# Substitutions in a Minibinder against Endoribonuclease YbeY

The target is endoribonuclease YbeY from Gammaproteobacteria; the sequence shown may be a single domain of it.

Target sequence: MSKVTVDLQMAFDGTGVPSKTLFEAWAEAAWQGENPTEVTIRIVDNDESRELNHQYRGKDKPTNVLSFPFEAPAGITVPLAGDLVICAPVVEQEAREQNKDAVAHWAHMVVHGMLHLQGYDHIEVNEAEVMEALEIRLLAQLGFANPYEAEETEPDS

Starting minibinder, 80 residues: QRRRRRFREFRRSLFEKLKRYLEEIIENNPKLSPETKEYLYYALDYAEAELDEILDSDDNSFKDAFAVRDFALEVVAENL

The predicted pose of the binder on its target:
Amino acid sequence: MSKVTVDLQMAFDGTGVPSKTLFEAWAEAAWQGENPTEVTIRIVDNDESRELNHQYRGKDKPTNVLSFPFEAPAGITVPLAGDLVICAPVVEQEAREQNKDAVAHWAHMVVHGMLHLQGYDHIEVNEAEVMEALEIRLLAQLGFANPYEAEETEPDS
Amino acid sequence: QRRRRRFREFRRSLFEKLKRYLEEIIENNPKLSPETKEYLYYALDYAEAELDEILDSDDNSFKDAFAVRDFALEVVAENL
Repeated sequence: MSKVTVDLQMAFDGTGVPSKTLFEAWAEAAWQGENPTEVTIRIVDNDESRELNHQYRGKDKPTNVLSFPFEAPAGITVPLAGDLVICAPVVEQEAREQNKDAVAHWAHMVVHGMLHLQGYDHIEVNEAEVMEALEIRLLAQLGFANPYEAEETEPDS
Repeated sequence: QRRRRRFREFRRSLFEKLKRYLEEIIENNPKLSPETKEYLYYALDYAEAELDEILDSDDNSFKDAFAVRDFALEVVAENL
């Protein structure tokens, strides 16, 4: 029985976006919790990514992935991990620029976003090392090479 | 226009998902009286209406939208 349900929202009109089945496999691999959960994965264009990044992070530019964790107060358990907003044009451009397989780069974005939803952080050096090590292990379990091997652009949070 | 409408629908769909989970929690709690369940359902409907007003305003404040979500969570948690 799958532990992670993906609500895939397509707000991008182009091609090249992986199947829902792939998003489910990647999100499940990255879920460290013991209980079932649901995540929204919204696929957007540059304009929507820029708008959300500006309104939520103060940066007026598109970004590869935005993570919106869900946190419930004590005494309530709701099976919602949060939301990922992934900008397809940025992911595809980064894959080309870094000479990465597009599917591998998509998988990295999902794993990275899922770890952020679970409280991993990328701001401090120690936190980044812990998170990157976990990303490498999870992606290897999915059959992908180490995404940090060439010191390419890292996913934004 | 269409982009603003899709963005509003995105934020509303997230609240709608939460509302369904909260309604299941309310419905399945045998310790809640029918009167308390009715009050909580009304509070959730009120929160949804407040969210719709925020999302339709020109001053589409995301802090205020999060406050509506937090209100819905708190009112249910306080009455379980």

The structures are computed models, and the judgments of binding reflect only how good each interface is predicted to be; no experiment stands behind them.

## Round 1: R6K/D70N

Per the model, R6K/D70N probably enhances recognition of the target. Residue 6 lies on the binder's helix 1. R6 hydrogen-bonded to the backbone of target A11; K6 kept that bond and added a salt bridge with target D45. Residue 70, on helix 3, had no lasting contact with the target as either D or N. Binder L80, in a loop, also came to rest against target I76. The new charge pair may explain the gain, though the two substitutions were not separated. Both were carried forward.

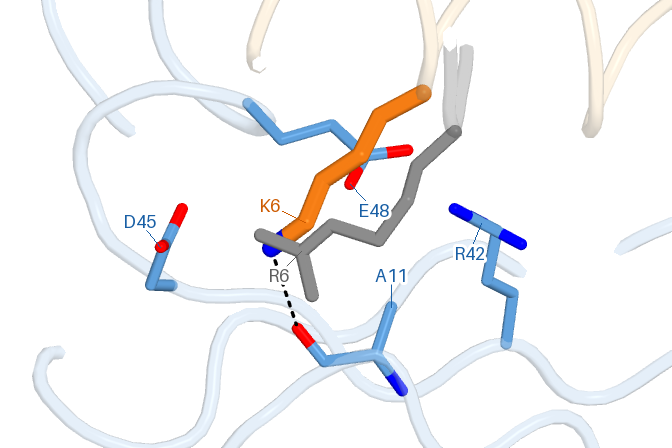
Close-up of R6K, with the old side chain in gray, the new one in orange, and target residues A11, R42, D45 and E48 in blue. Throughout, dashed lines are the polar contacts of just the one model drawn; only those that persist from model to model count as bonds in the text.

## Round 2: L73M

Versus the working design, the L73M variant is probably the weaker binder. Residue 73 sits on helix 3, where L73 lay against target F70 and P73. M73 held both contacts and added target A72, but binder L14, on helix 1, lost its contact with target T40. Methionine is as greasy as leucine, so the local chemistry hardly changed, and the contacts at this position do not explain the drop. The working design kept L73.

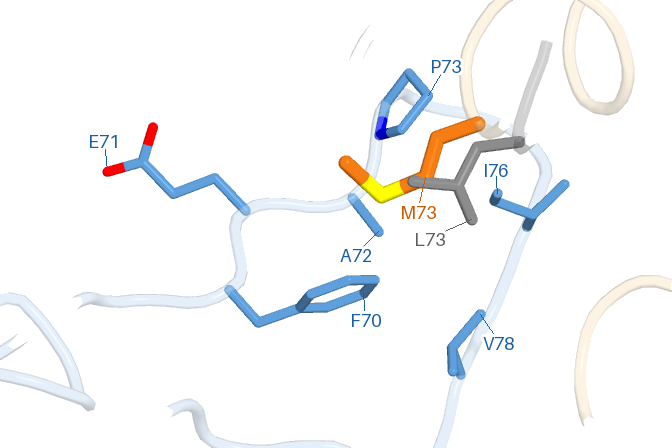
Close-up of L73M, with target residues F70, E71, A72, P73, I76 and V78.

## Round 3: R3T/S61T/E74Q

R3T/S61T/E74Q in the binder, when compared with the working design, is predicted to produce tighter binding. On helix 1, R3 had rested against target D47; T3 instead touched target E48 and E51. Residue 61, in a loop, had no stable contact before or after, and residue 74, on helix 3, only grazed target P73 in both forms. Binder L18 lost its contact with target V78. A short, uncharged side chain may suit the edge of this acidic patch, but the three substitutions came together and the credit cannot be assigned. All three joined the working design.

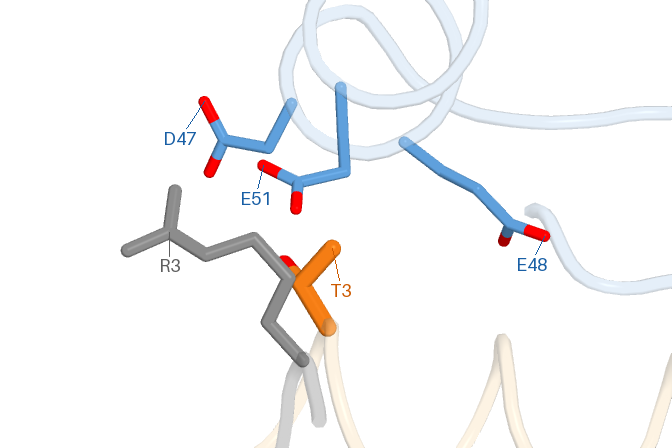
Close-up of R3T, with target residues D47, E48 and E51.

## Round 4: F7Y/R20Y/L73R

The F7Y/R20Y/L73R variant of the binder is predicted to lose a great deal of affinity. In the working design, F7 on helix 1 lay against target L52, and L73 on helix 3 against target F70 and P73, while R20 on helix 1 had no lasting contact. The model could not place the variant reliably, so no new contacts can be read. Putting a charged arginine where leucine met a greasy surface may have contributed, but nothing here isolates it from the two tyrosines. None of the three was kept.

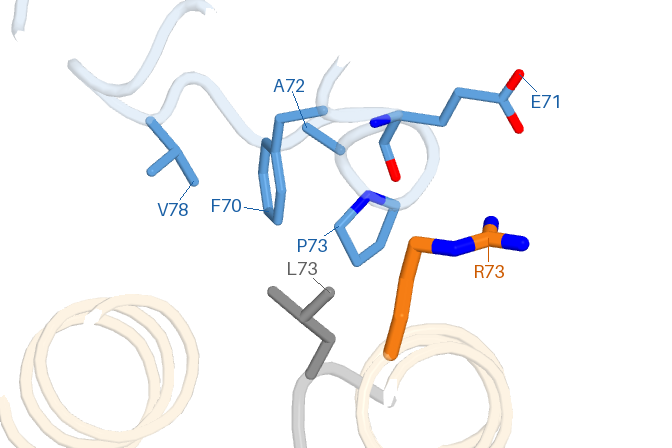
Close-up of L73R, with target residues F70, E71, A72, P73 and V78.

## Round 5: F10W

F10W may render the binder, relative to the working design, far less potent at binding the target, by the model's estimate. F10, on helix 1, lay against target R42 and V85. W10 touched those and also target L52, F68 and D83, and binder F66 gained a contact with target F68. Meanwhile binder K17 lost its packing against target D7 and L80. More contacts did not mean a better interface; the larger tryptophan may simply be too bulky for this site. F10 stayed.

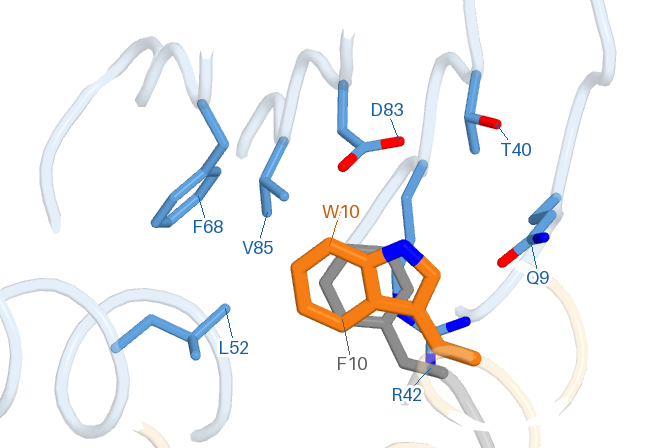
Close-up of F10W, with target residues Q9, T40, R42, L52, F68, D83 and V85.

## Round 6: S13K

Per the model, S13K probably impairs recognition of the target, and severely. S13, on helix 1, hydrogen-bonded to target Q9; K13 made only glancing contact with it. Losses spread further: the backbone of binder K6 gave up a hydrogen bond to target R42, binder K17 its packing on target D7, and binder I25 its contact with target I76. A long, charged side chain probably fits poorly where a small polar one had been enough. The working design kept S13.

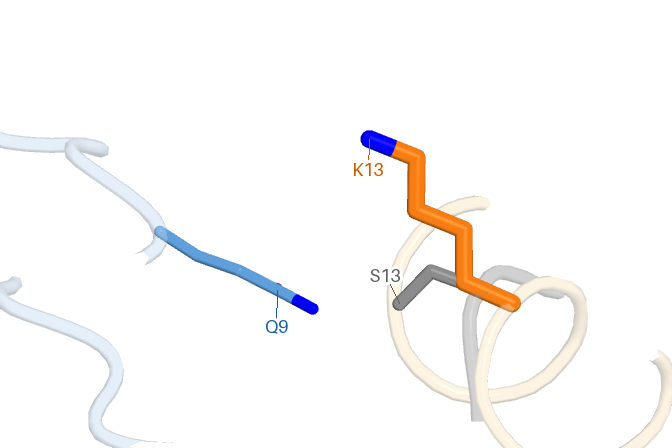
Close-up of S13K, with target residue Q9.

## Round 7: L14R

Versus the working design, the L14R variant is probably a much weaker binder. L14, on helix 1, lay against target T40 and D83. R14 stayed against D83 and formed a salt bridge with it, but lost T40. Binder F10 also reached D83, while binder I25 and L80 both lost target I76. The new charge pair apparently did not repay the loss of a compact greasy side chain. L14 remained in place.

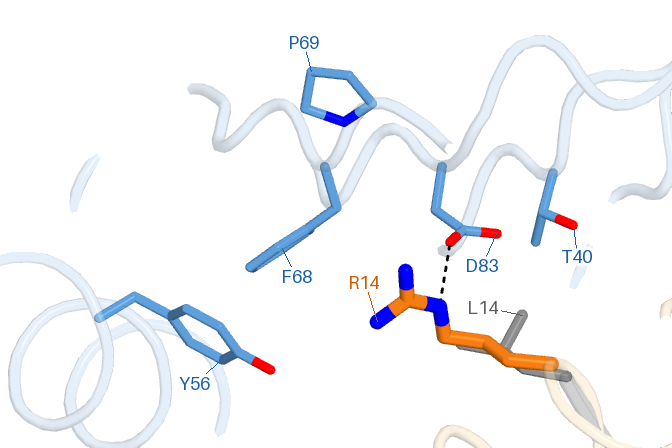
Close-up of L14R, with target residues T40, Y56, F68, P69 and D83.

## Round 8: F7I

F7I in the binder, when compared with the working design, is predicted to produce tighter binding. F7, on helix 1, had touched only target L52. I7 kept that contact and added target E48 and E51, next to the patch that T3 also meets. The smaller, still greasy isoleucine may fit more closely against this surface than the phenylalanine ring did. With a single substitution in the round, the predicted gain belongs to F7I itself, and it was carried forward.

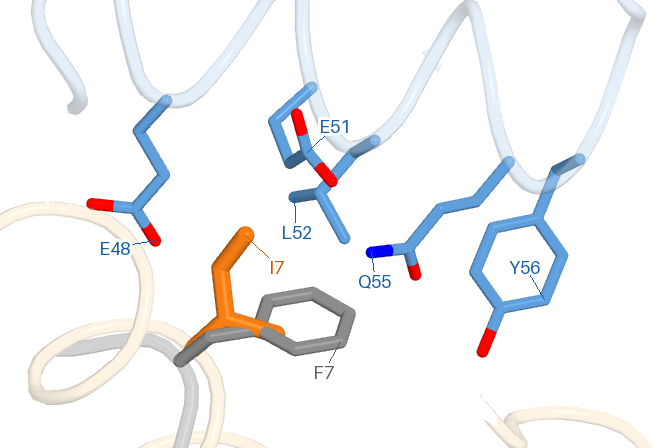
Close-up of F7I, with target residues E48, E51, L52, Q55 and Y56.

## Round 9: L73M

The L73M variant of the binder, tried again now that I7 was in place, is predicted to keep its affinity. As before, M73 on helix 3 held the contacts of L73 with target F70 and P73 and added A72. Elsewhere, binder L18 gained target V78 and binder L80 lost target I76. Trading one greasy side chain for another of similar size probably changes little here. The working design was left as it was, with L73.

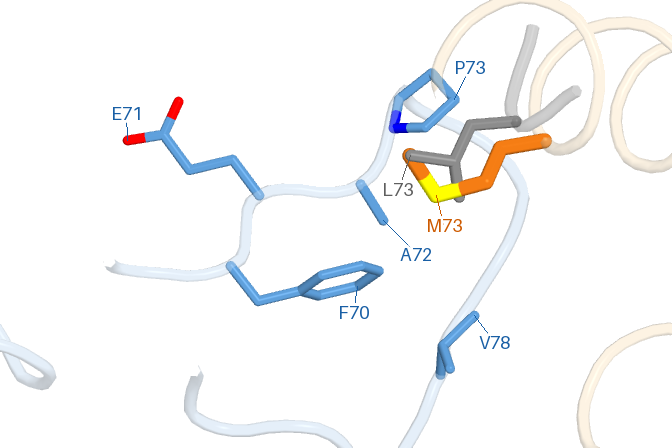
Close-up of L73M, with target residues F70, E71, A72, P73 and V78.

## Round 10: L14R/F62L/L73M

L14R/F62L/L73M may render the binder, relative to the working design, less potent at binding the target, according to the prediction. On helix 1, R14 again formed a salt bridge with target D83 and lost T40. On helix 3, L62 kept the contacts of F62 with target Q55 and Y56, and M73 again added A72. Binder F10 gained D83 and L18 gained V78, but K17 lost its packing on D7 and L80 its contact with I76. L14R is a plausible cause, given its poor showing alone, though this set does not prove it. None was adopted.

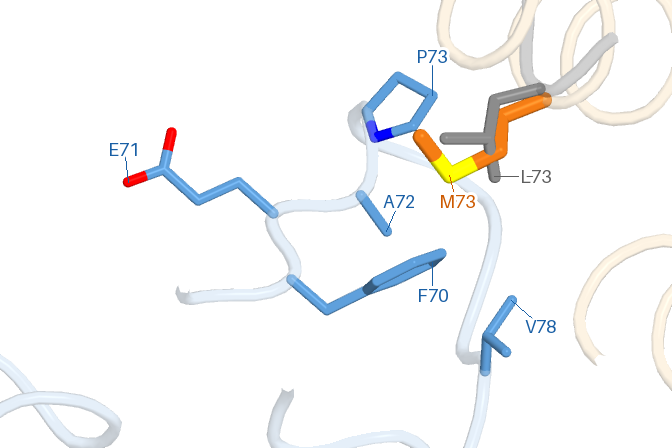
Close-up of L73M, with target residues F70, E71, A72, P73 and V78.

## Round 11: L14R/L73M

Per the model, L14R/L73M probably impairs recognition of the target. With F62 left in place, the pattern at the other two positions was the same: R14 paired with target D83 but lost T40, and M73 touched A72 as well as F70 and P73. Binder F10 and L18 gained D83 and V78, and L80 lost I76. Since L73M alone was predicted to be neutral in this background, the burden probably lies with the arginine. The working design did not change.

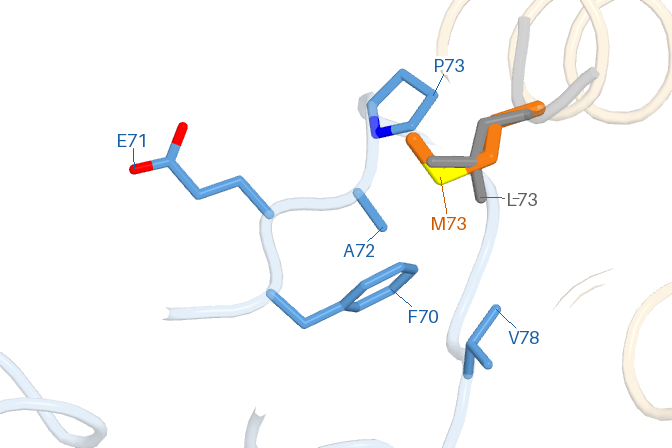
Close-up of L73M, with target residues F70, E71, A72, P73 and V78.

## Round 12: R4M/F62L

Versus the working design, the R4M/F62L variant is probably an equally good binder. R4, on helix 1, had no lasting contact with the target; M4 rested against target E51. On helix 3, F62 had lain against target Q55 and Y56, and L62 lost both. One contact gained and two lost may roughly cancel, although the pair was not split. The working design stayed as it was.

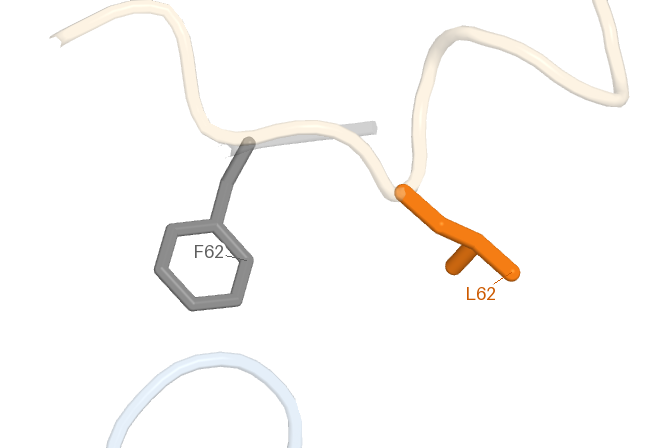
Close-up of F62L, with the old binder laid onto the new pose; no target residue is close enough to be drawn.

## Round 13: L14R/E38Q/L73M

L14R/E38Q/L73M in the binder, when compared with the working design, is predicted to produce looser binding. Binder residue 38, on helix 2, had no lasting contact with the target as E or Q. R14 and M73 behaved as before, the first pairing with target D83 at the cost of T40, the second adding A72. Binder F10 gained D83 and L18 gained V78; F62 lost Q55 and L80 lost I76. The loss of greasy contact at residue 14 again seems the likeliest reason. The set was not kept.

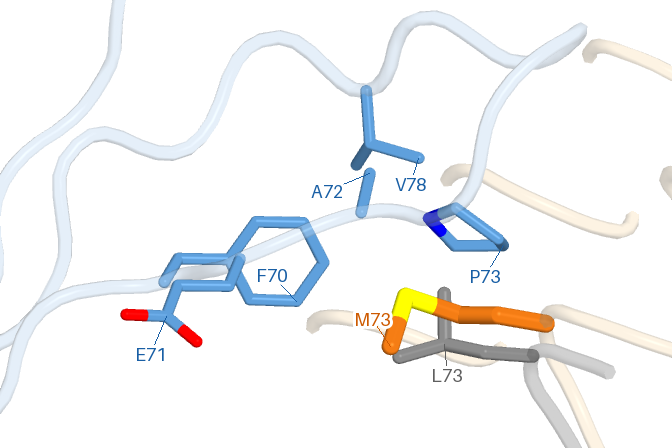
Close-up of L73M, with target residues F70, E71, A72, P73 and V78.

## Round 14: F10Y/K17E/A77E

The F10Y/K17E/A77E variant of the binder is predicted to lose a great deal of affinity. On helix 1, Y10 kept the contacts of F10 with target R42, L52 and V85 and added a hydrogen bond to D83. K17 had formed salt bridges with target D7 and E38 and a hydrogen bond to T40; E17 instead set a negative charge near those two acids, keeping only its packing on L80. On helix 3, E77 touched target P73 and G75 as well as I76, the sole contact of A77. Repulsion at residue 17 is a likely contributor, but the three were not separated. All were dropped.

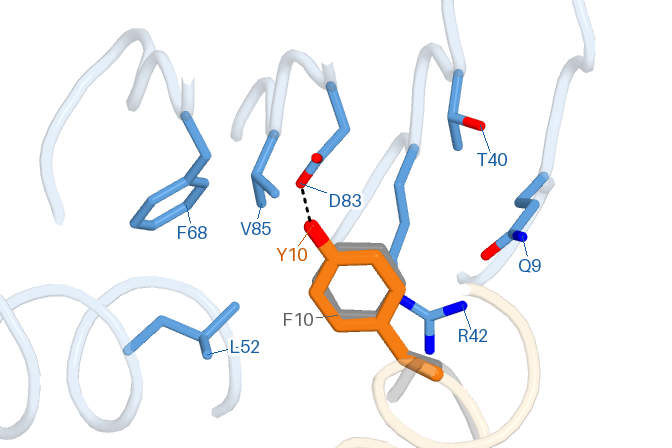
Close-up of F10Y, with target residues Q9, T40, R42, L52, F68, D83 and V85.

## Round 15: R11G/F62L

R11G/F62L may render the binder, relative to the working design, equally potent at binding the target, by the model's reckoning. R11, on helix 1, had hydrogen-bonded to target Q55 and Y56; G11, with no side chain to offer, touched nothing. L62 traded the contacts of F62 with Q55 and Y56 for packing on L52 and a backbone hydrogen bond to Q55. Binder F66, R69 and A77 gained target F68, F70 and P73 respectively. These small gains may offset the lost hydrogen bonds. The working design kept R11 and F62.

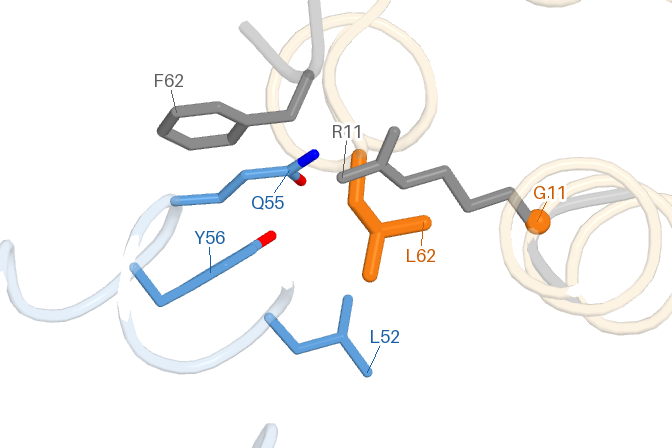
Close-up of F62L and R11G, with target residues L52, Q55 and Y56.

## Round 16: R11Y/Y21V/A77M

Per the model, R11Y/Y21V/A77M probably impairs recognition of the target. On helix 1, Y11 kept a hydrogen bond to target Q55 and met L52, but lost Y56. Y21 had hydrogen-bonded to target E38 and lain against V78, P79 and L80; V21 kept only P79 and L80. M77, on helix 3, touched I76 just as A77 had. Binder L18, R20 and F66 gained contacts, with L80, E38 and F68, while T3, I25 and L73 lost theirs with E51, I76 and P73. Valine's lack of a polar group may matter at residue 21, but the set leaves this open. It was not adopted.

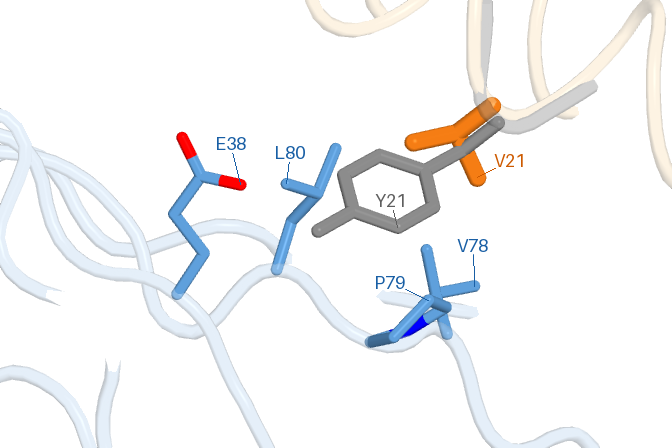
Close-up of Y21V, with target residues E38, V78, P79 and L80.

## Round 17: F10A/Y21F/L80F

Versus the working design, the F10A/Y21F/L80F variant is probably a much weaker binder. F10 had lain against target R42, L52 and V85, Y21 had combined a hydrogen bond to E38 with packing on V78, P79 and L80, and L80, in the closing loop, had met I76. The model gave no dependable placement for the variant, so its contacts cannot be compared. Shrinking phenylalanine to alanine removes much greasy surface and may be part of the reason. The working design was unchanged.

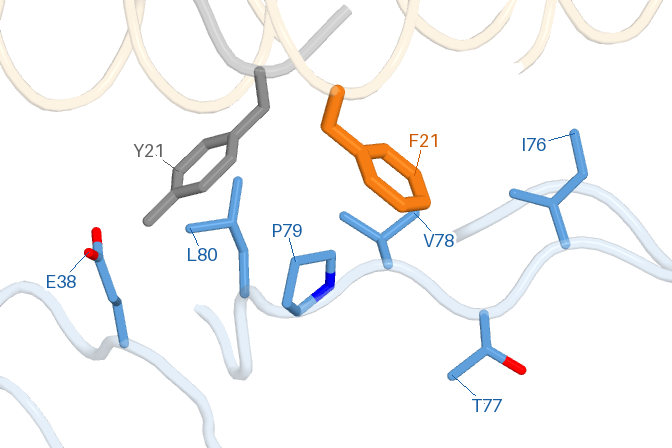
Close-up of Y21F, with target residues E38, I76, T77, V78, P79 and L80.

## Round 18: F10E

F10E in the binder, when compared with the working design, is predicted to produce far looser binding. F10 had rested against target R42, L52 and V85 from its place on helix 1. With E10 the model again failed to settle on a believable arrangement. A negative charge is probably a poor substitute for a greasy aromatic ring beside L52 and V85, even with the positively charged R42 nearby. Here the substitution stood alone, so the predicted loss is its own. F10 was retained.

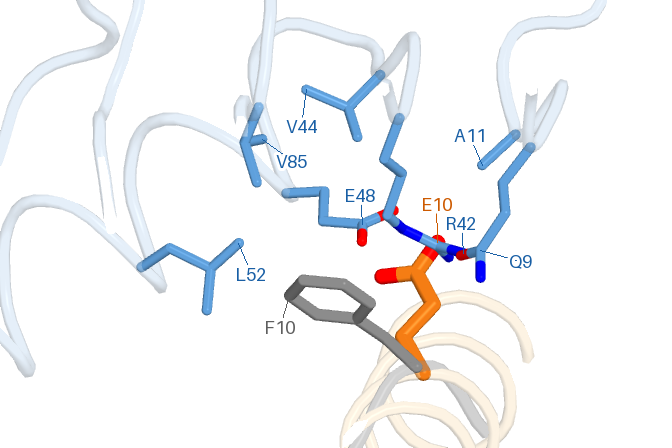
Close-up of F10E, with the variant laid onto the earlier design's pose and target residues Q9, A11, R42, V44, E48, L52 and V85.

## The final design

The best design overall was the one reached with F7I in round 8. It carries R3T, R6K, F7I, S61T, D70N and E74Q, and is predicted to bind far better than the starting design.

Final minibinder: QRTRRKIREFRRSLFEKLKRYLEEIIENNPKLSPETKEYLYYALDYAEAELDEILDSDDNTFKDAFAVRNFALQVVAENL

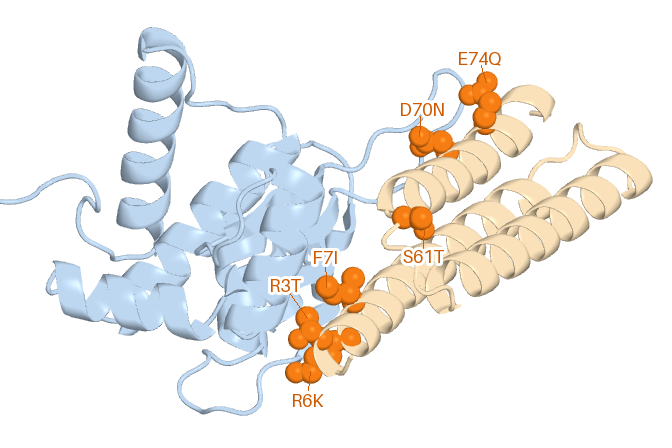
The whole final complex, with the target in pale blue, the binder in pale orange, and the side chains that differ from the start as orange spheres.

## What this target wants from a binder

The predictions favor a binder whose helix 1 carries most of the interface, with helix 3 adding greasy contacts around target F70, P73 and I76.

Residue 10 calls most clearly for phenylalanine. Tryptophan and glutamate each brought a large predicted loss alone, and tyrosine and alanine did so within sets. Residue 14 favors leucine: arginine was predicted to be worse in every trial, alone or combined, despite its salt bridge with target D83. Residue 13 favors a small polar side chain such as serine over lysine.

Positive charge suits helix 1 where it meets target acids. K6 pairs with D45, and K17 with D7 and E38; glutamate at residue 17 appeared only in a failing set, so its share of the blame is likely but unproven. Beside target E48, E51 and L52, isoleucine at residue 7 is favored over phenylalanine. Threonine at residue 3 came with a gain, but not alone.

Tyrosine at residue 21 both hydrogen-bonds and packs, and is prudent to keep, though its replacements were tested only in sets. Residue 73 should probably stay greasy: methionine ranged from worse to neutral, and arginine appeared only in a failing set. Residues 11 and 62 look more forgiving, since R11G/F62L was predicted to be neutral.

Above all, the predictions warn against adding bulk or charge at the packed positions of helix 1, and against counting contacts gained without asking what was lost.